Biochemist: The target is pyridoxamine 5'-phosphate oxidase from Actinomyces, and the binder is a nanobody. Each chain is numbered sequentially from its first residue.
Target sequence: MRAVPDSVAAYNSALPSVRDLVAPGTTVLFTTIDSEGPHTRPVLTQPDPAGRADHVGVLTTRTAHKIEQINGDARVTLAGPTPAPHTGWFSCTASAAVEDVPEAMGGPDVVRIDLTLTSGRVWTVYSSAPRDNEVHEIPIV
Starting nanobody: QVQLVESGGALVQPGGSLRLSCAASGFPVRLAIMRWYRQAPGKEREWVAGMDPAEGVTSYEDSVKGRFTISRDDARNTVYLQMNSLKPEDTAVYYCNVLGLDEYWGQGTQVTVSS

Folding the sequences together gives this model.
Amino acid sequence: MRAVPDSVAAYNSALPSVRDLVAPGTTVLFTTIDSEGPHTRPVLTQPDPAGRADHVGVLTTRTAHKIEQINGDARVTLAGPTPAPHTGWFSCTASAAVEDVPEAMGGPDVVRIDLTLTSGRVWTVYSSAPRDNEVHEIPIV
Amino acid sequence: QVQLVESGGALVQPGGSLRLSCAASGFPVRLAIMRWYRQAPGKEREWVAGMDPAEGVTSYEDSVKGRFTISRDDARNTVYLQMNSLKPEDTAVYYCNVLGLDEYWGQGTQVTVSS
């Protein structure tokens, strides 16, 4: 069994919240659902205008496929690599709602998806030791 | 540093075609909402076309639908506006715009459609 690297031990001892992992300015994989199944694409997270810690946004065009999908089913997921040092992946669930934005923020073609974060977990990925490859439930905030 | 550099503006006859380019640096175009705007003399700047990032779904102002096409080349980090069947009313300075965490504009490229 190899020794756990220092960066791995530090990561495991101070696990991030979901909020930390999807903080505004983060590119994440965003999955929506419709009758044909899940659809995944990268998106850039945006700040919450009201400053709510369990919320993050996505700006998109009103004609985007994800808008129609969210209107039919508000359950979504966010996923991506953990931030530096890169030692694993995260996944979280959220409830999505489409909101209009002020004209100054986007123009006639843009809406905001408001994401209320509901759960999250991280997968640590290391060589052969079982503890190096564990899943951890993490707090929202 | 985010930069947008438009090119391809020219003088063309009615019915002609032009392709505008917007070379972007400082961010990948596939991750931001990319738009084209235009400003005719004496008028306010108006939205012309937009493209959703990852999905690539496009949208257009009514007067250009069927004549203009927004597209992008992710490898070159460049956005295009193909303008066909040009009319004198399309005469304007055309601006590339990106909406990410912040909004950024290019300097514009002049398109003149003159009989």

Structural biologist: Everything we discuss, structures and effects alike, comes from a structure prediction model; nobody has measured binding.

Biochemist: Round one starts from that nanobody. In CDR1, R35 hydrogen-bonds to the backbone of target G106 and forms a salt bridge with target D109. In CDR2, V57 sits against target T63, A64 and H65. What's the likely effect of R35->S+V57->I?

Structural biologist: Likely a large loss in binding. The model can't place this variant with confidence, so its new contacts can't be read. Serine is short and uncharged, so losing the salt bridge to D109 may be part of the reason, but V57->I isn't tested separately. The starting design remains the baseline.

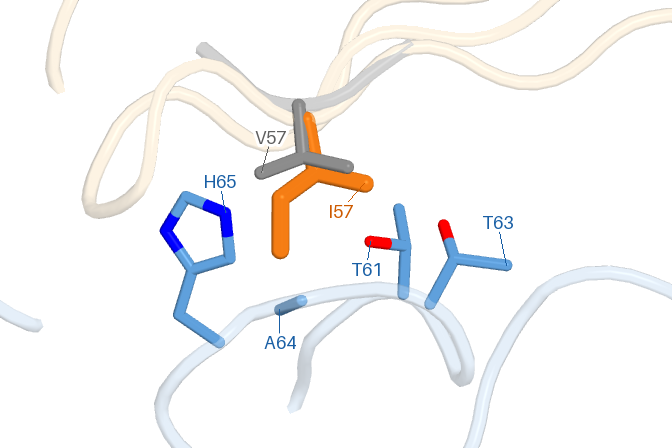
V57->I beside target residues T63, A64 and H65, with the old side chain in gray, the new one in orange and the target in blue, laid onto the earlier design's pose. Here and below, any dashes link polar atoms that lie close in one sampled model; the text follows the consensus of the predictions, so the two can differ.

Biochemist: Round two is R35->Y+G100->R. R35 has the G106 and D109 contacts we just described, and G100, in CDR3, makes a backbone hydrogen bond to target Q46. How does the double substitution alter the interaction?

Structural biologist: The interaction is predicted to be greatly diminished, again without a trustworthy placement. Tyrosine can't replace arginine's positive charge opposite D109, which may contribute. The pair doesn't tell us what G100->R does alone. The baseline stays put.

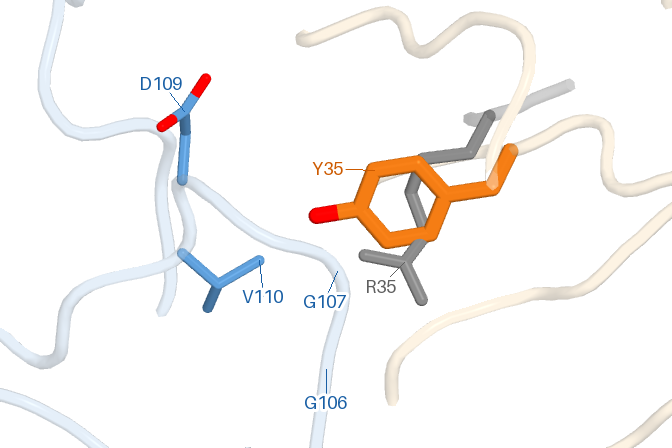
R35->Y near target residues G106, G107, D109 and V110.

Biochemist: Round three is I33->R+S59->H+L99->T. I33, in CDR1, packs against target L59, T60 and V110. S59, in CDR2, only grazes T63 and D109. L99, in CDR3, lies against L59 and V110. Might this make a weaker binder of the target?

Structural biologist: Yes, a much weaker one by prediction, and the model commits to no binding position. Arginine puts a charge where I33 met the nonpolar L59 and V110, and threonine is more polar than leucine. Either could hurt; the round can't separate them. We keep the starting design.

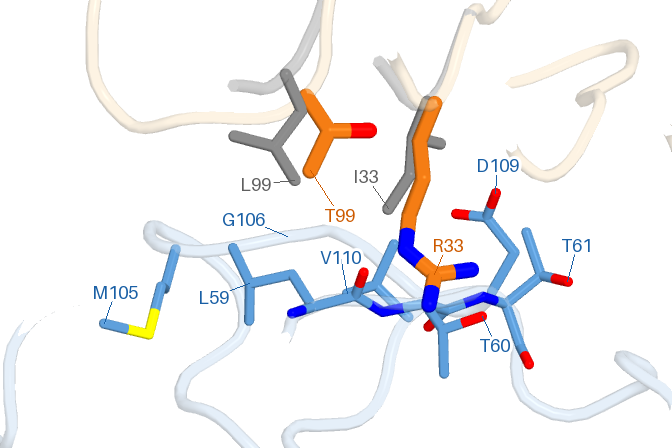
I33->R and L99->T near target residues L59, T60 and V110, laid onto the earlier design's pose.

Biochemist: Round four changes CDR3 only, with L99->I+E103->I. L99 still rests on L59 and V110, while E103 is just within reach of target A104. What's the likely effect?

Structural biologist: Likely a gain in binding, so this variant becomes the baseline. I99 now lightly contacts L59, M105, G106 and V110, and I103 packs against M105. R35 also gains packing against D109. Exchanging a charged side chain for a nonpolar one beside methionine plausibly helps, though the two mutations were made together.

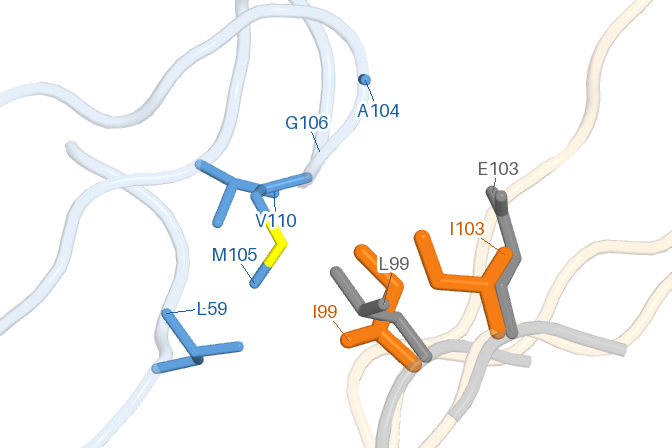
L99->I and E103->I near target residues L59, A104, M105, G106 and V110.

Biochemist: From that new baseline, round five is L31->V+L101->Y. L31, in CDR1, packs on target T27 and P42; L101, in CDR3, packs on G25. How is the interaction altered?

Structural biologist: It is predicted to be diminished. V31 keeps P42 but loses T27, consistent with its smaller side chain. Y101 actually reaches more of the target, touching P24, G25 and P47, so the contacts don't fully explain the loss. The baseline is unchanged.

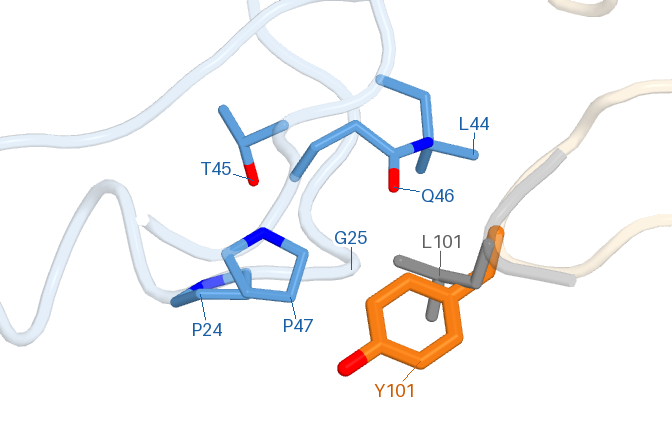
L101->Y near target residues P24, G25 and P47.

Biochemist: Round six tries larger aromatics at the same two positions, L31->W+L101->F. The old contacts are the same: T27 and P42 for L31, G25 for L101. Does this make the nanobody a weaker binder?

Structural biologist: Yes, a weaker binder, according to the model. W31 also keeps P42 and loses T27, despite being bigger than leucine. F101 covers P24, G25 and P47, just as tyrosine did. Extra aromatic contact evidently isn't enough here, and the contacts don't show why. The round-four design carries on.

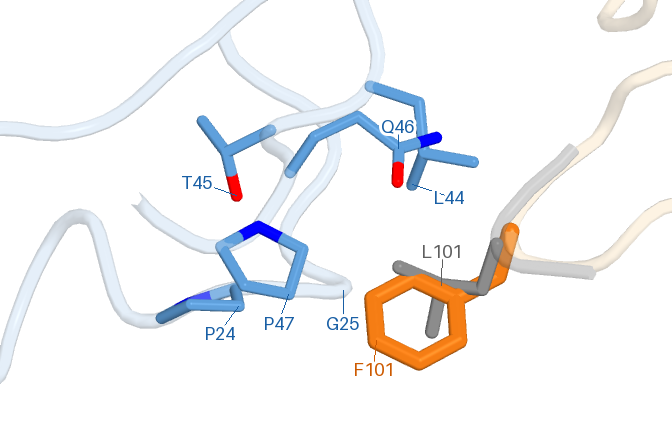
L101->F near target residues P24, G25 and P47.

Biochemist: Round seven is G100->R+L101->M. G100 offers its backbone hydrogen bond to Q46, and L101 packs on G25. What's the likely effect?

Structural biologist: Likely a gain in binding, and this becomes the new baseline. R100 keeps the backbone bond to Q46 and adds side-chain packing on L44. M101 touches P24, G25 and L44, while I99 gains G106. Methionine's flexible, nonpolar side chain may suit this patch, but the credit is shared between the two mutations.

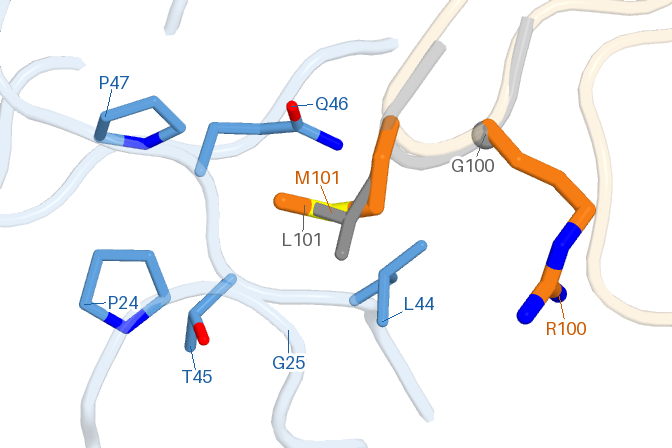
G100->R and L101->M near target residues P24, G25, L44 and Q46.

Biochemist: Round eight is L31->P+R35->Y+G50->S. In the current baseline L31 packs on P42. R35 hydrogen-bonds to the G106 backbone and both packs on and salt-bridges D109. G50, in CDR2, lies at the edge of D109. How is the interaction altered?

Structural biologist: It is predicted to be greatly diminished, with no reliable arrangement of the two proteins. Giving up arginine's charge opposite D109 is again a plausible contributor, but three mutations are mixed here. The round-seven design remains the baseline.

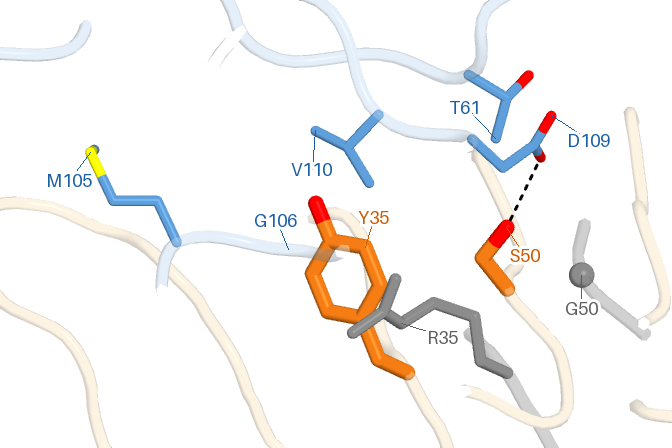
R35->Y and G50->S near target residues G106, D109 and V110.

Biochemist: Round nine is I33->V+V57->L+S59->R. I33 packs on L59, T60 and V110; V57 on T63, A64 and H65; S59 has slight contact with T63. Is the result a weaker binder?

Structural biologist: Yes, much weaker by prediction, and the model is unsure where the nanobody sits. All three old side chains are replaced, two by nonpolar relatives of different size and one by a large, charged residue. Nothing here shows which matters most. No change to the baseline.

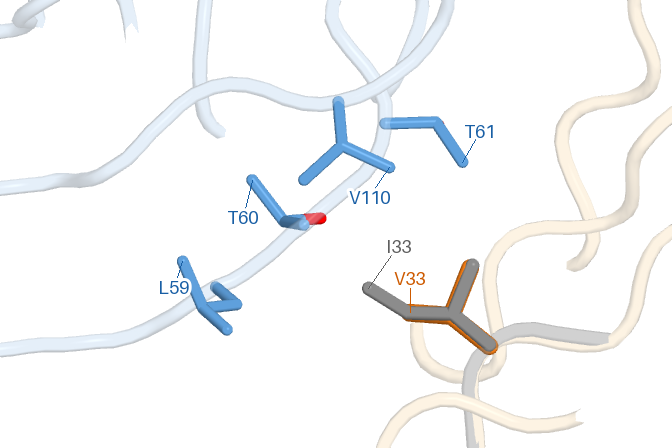
I33->V near target residues L59, T60 and V110, laid onto the earlier design's pose.

Biochemist: Round ten is L31->P+R35->Y, with G50 left alone. L31 packs on P42, and R35 holds the G106 backbone and D109. What's the likely effect?

Structural biologist: Likely a large loss in binding, once more without a confident placement. So G50->S can't be the only cause of the round-eight result. Losing the R35 salt bridge still fits as a reason, though L31->P may share the blame. The baseline stands.

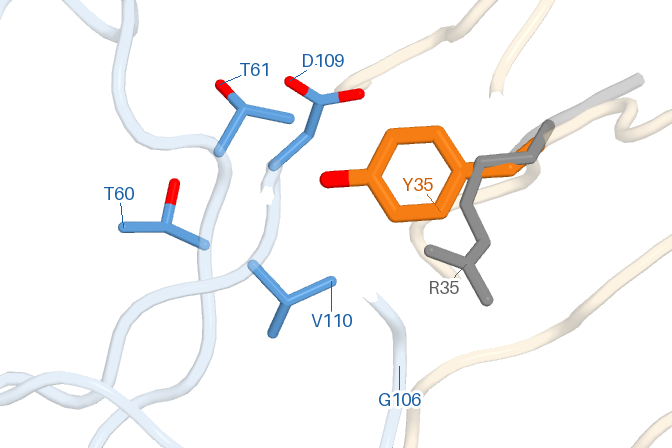
R35->Y near target residues G106, D109 and V110.

Biochemist: Round eleven returns to CDR3 with R100->N+I103->W. R100 packs on L44 and makes the backbone bond to Q46; I103 packs on M105. How is the interaction altered?

Structural biologist: The model expects it to be diminished. N100 keeps the backbone bond but loses L44, as a shorter side chain might. W103 gains A104 and a hydrogen bond to the M105 backbone, yet the pair still comes out behind. We stay with the round-seven design.

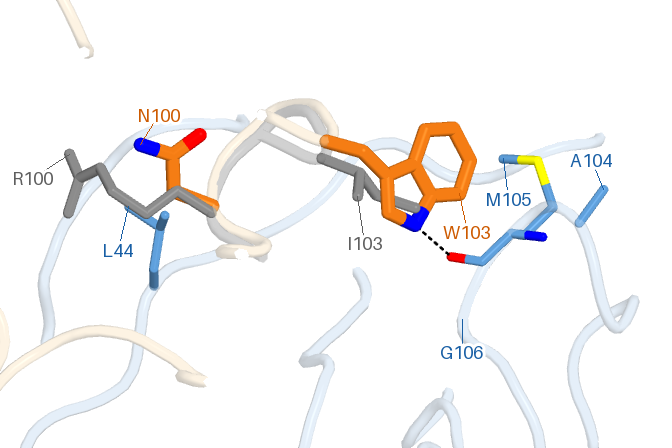
R100->N and I103->W near target residues L44, A104 and M105.

Biochemist: Round twelve is E55->S+I99->S. E55, in CDR2, forms salt bridges with target R41 and K66, hydrogen-bonds to the backbone of H65 and K66, and packs on both. I99 packs on G106 and V110. Would this bind more weakly?

Structural biologist: Yes, far more weakly by prediction, and no pose can be trusted. Serine has no charge to offer R41 and K66, which is a likely reason. I99->S also removes nonpolar surface, so the blame can't be divided. The baseline holds.

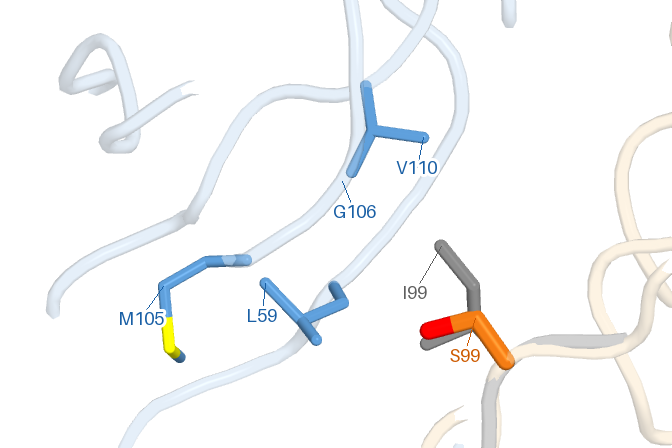
I99->S near target residues L59, M105, G106 and V110, laid onto the earlier design's pose.

Biochemist: Round thirteen is I33->E+D52->N+I103->V. I33 packs on L59, T60 and V110. D52, in CDR2, salt-bridges K66, hydrogen-bonds to T60 and T61, and packs on T61 and A64. I103 packs on M105. What's the likely effect?

Structural biologist: Likely a large loss in binding, with the modelled position left uncertain. I33->E brings a charge to a largely nonpolar contact, while D52->N removes the charge that faced K66. Both are plausible causes, and neither is isolated. The baseline is kept.

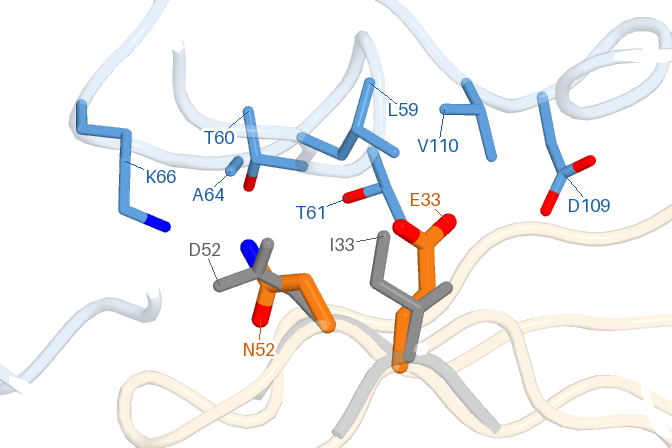
I33->E and D52->N near target residues L59, T60, K66 and V110, laid onto the earlier design's pose.

Biochemist: Round fourteen is M101->S+I103->S. M101 packs on P24, G25 and L44, and I103 on M105. How is the interaction altered?

Structural biologist: It is predicted to be diminished. S101 just brushes Q46, S103 has no lasting contact with the target, and I99 loses G106. Small, polar serines probably give up too much nonpolar contact. The round-seven design is still the one to beat.

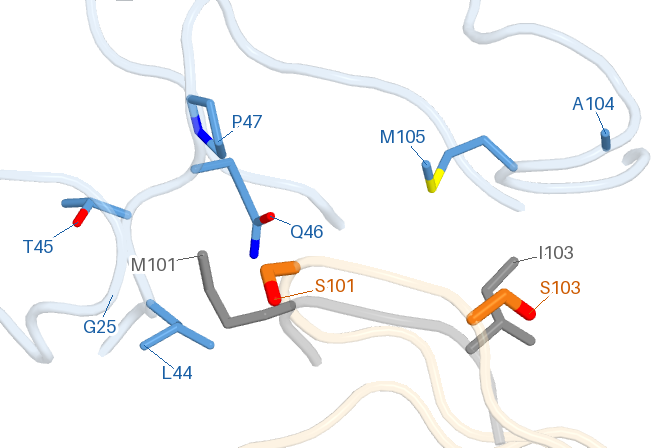
M101->S and I103->S near target residues G25, L44, Q46 and M105.

Biochemist: Round fifteen is R35->H+G50->M+E55->D. R35 holds the G106 backbone and D109, G50 sits near D109, and E55 pairs with R41 and K66 while bonding to the H65 and K66 backbone. Does this weaken the binder?

Structural biologist: Yes, severely, by prediction, and the model finds no dependable pose. Aspartate keeps the negative charge but is shorter than glutamate, so it may not reach the same partners. R35->H and G50->M could matter as much. The baseline doesn't move.

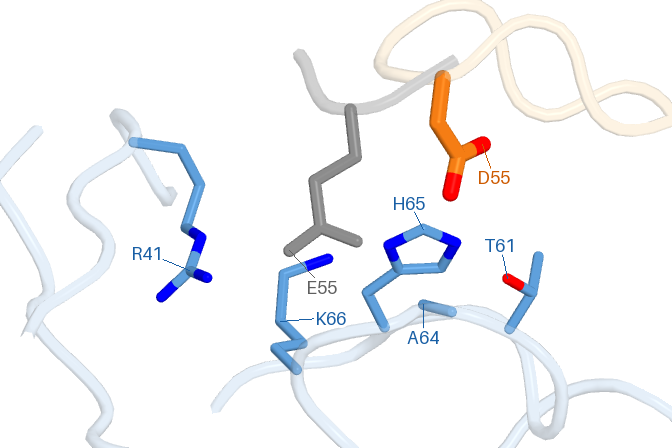
E55->D near target residues R41, A64, H65 and K66.

Biochemist: Round sixteen is L31->P+R35->Y+P53->D. L31 packs on P42, R35 holds the G106 backbone and D109, and P53, in CDR2, comes close to T60 and K66. What's the likely effect?

Structural biologist: Likely a large gain in binding, making this the new baseline. D53 salt-bridges K66, hydrogen-bonds to T60 and packs on it. P31 packs on T27, P42, V43 and L44. Y35 keeps a hydrogen bond to D109 and packs on G107, P108 and V110. There are costs: W47 loses its contacts with D109, and D52 its hydrogen bond to T60. Round ten had the same first two mutations without P53->D, so the aspartate makes the difference in this setting, plausibly through its charge opposite K66.

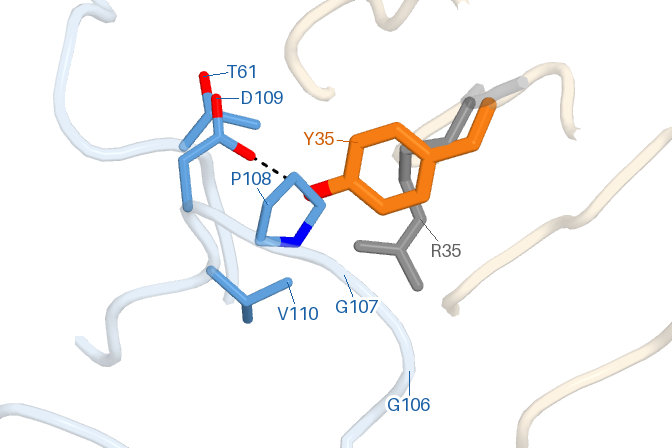
R35->Y near target residues G107, P108, D109 and V110.

Biochemist: Which design is best overall, then?

Structural biologist: The round-sixteen design, with a large predicted gain over the starting nanobody and a confidently modelled interface.
Final nanobody: QVQLVESGGALVQPGGSLRLSCAASGFPVRPAIMYWYRQAPGKEREWVAGMDDAEGVTSYEDSVKGRFTISRDDARNTVYLQMNSLKPEDTAVYYCNVIRMDIYWGQGTQVTVSS

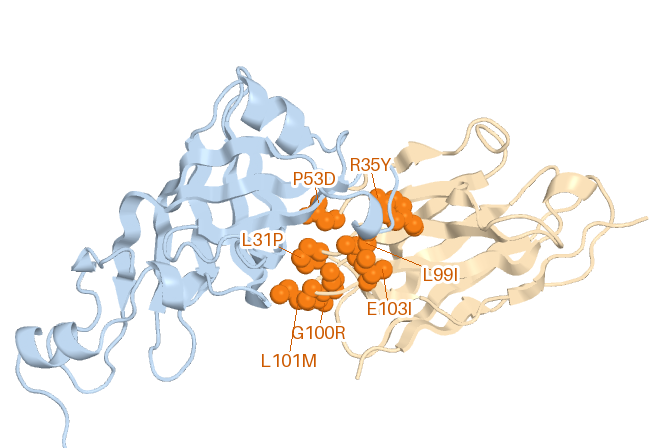
The whole final complex, with the target in pale blue, the nanobody in pale orange and the side chains that differ from the start shown as orange spheres.

Biochemist: What does this target want from a binder?

Structural biologist: The predictions favor acids in CDR2 facing the target's basic R41 and K66: E55, D52 and D53. Only D53 has its benefit isolated, and only alongside P31 and Y35. Variants that shortened or neutralized E55, or neutralized D52, all did much worse, but always with other changes.

Biochemist: And the nonpolar positions?

Structural biologist: Keep I33 against L59 and V110, and V57 against T63 to H65. Every variant altering them fared much worse, though never through one mutation alone. In CDR3, the best design has I99, M101 near P24, G25 and L44, and I103 near M105. Serine at 101 and 103 together is disfavored, and aromatics at 101 lost in both pairings. R100 adds contact with L44.

Biochemist: What about CDR1?

Structural biologist: Treat 31 and 35 as dependent on their surroundings. P31 with Y35 is predicted to fail beside P53 and succeed beside D53. Without that aspartate, the predictions favor keeping R35 opposite D109. In general, avoid placing charges at 33 or giving up the acids that face K66.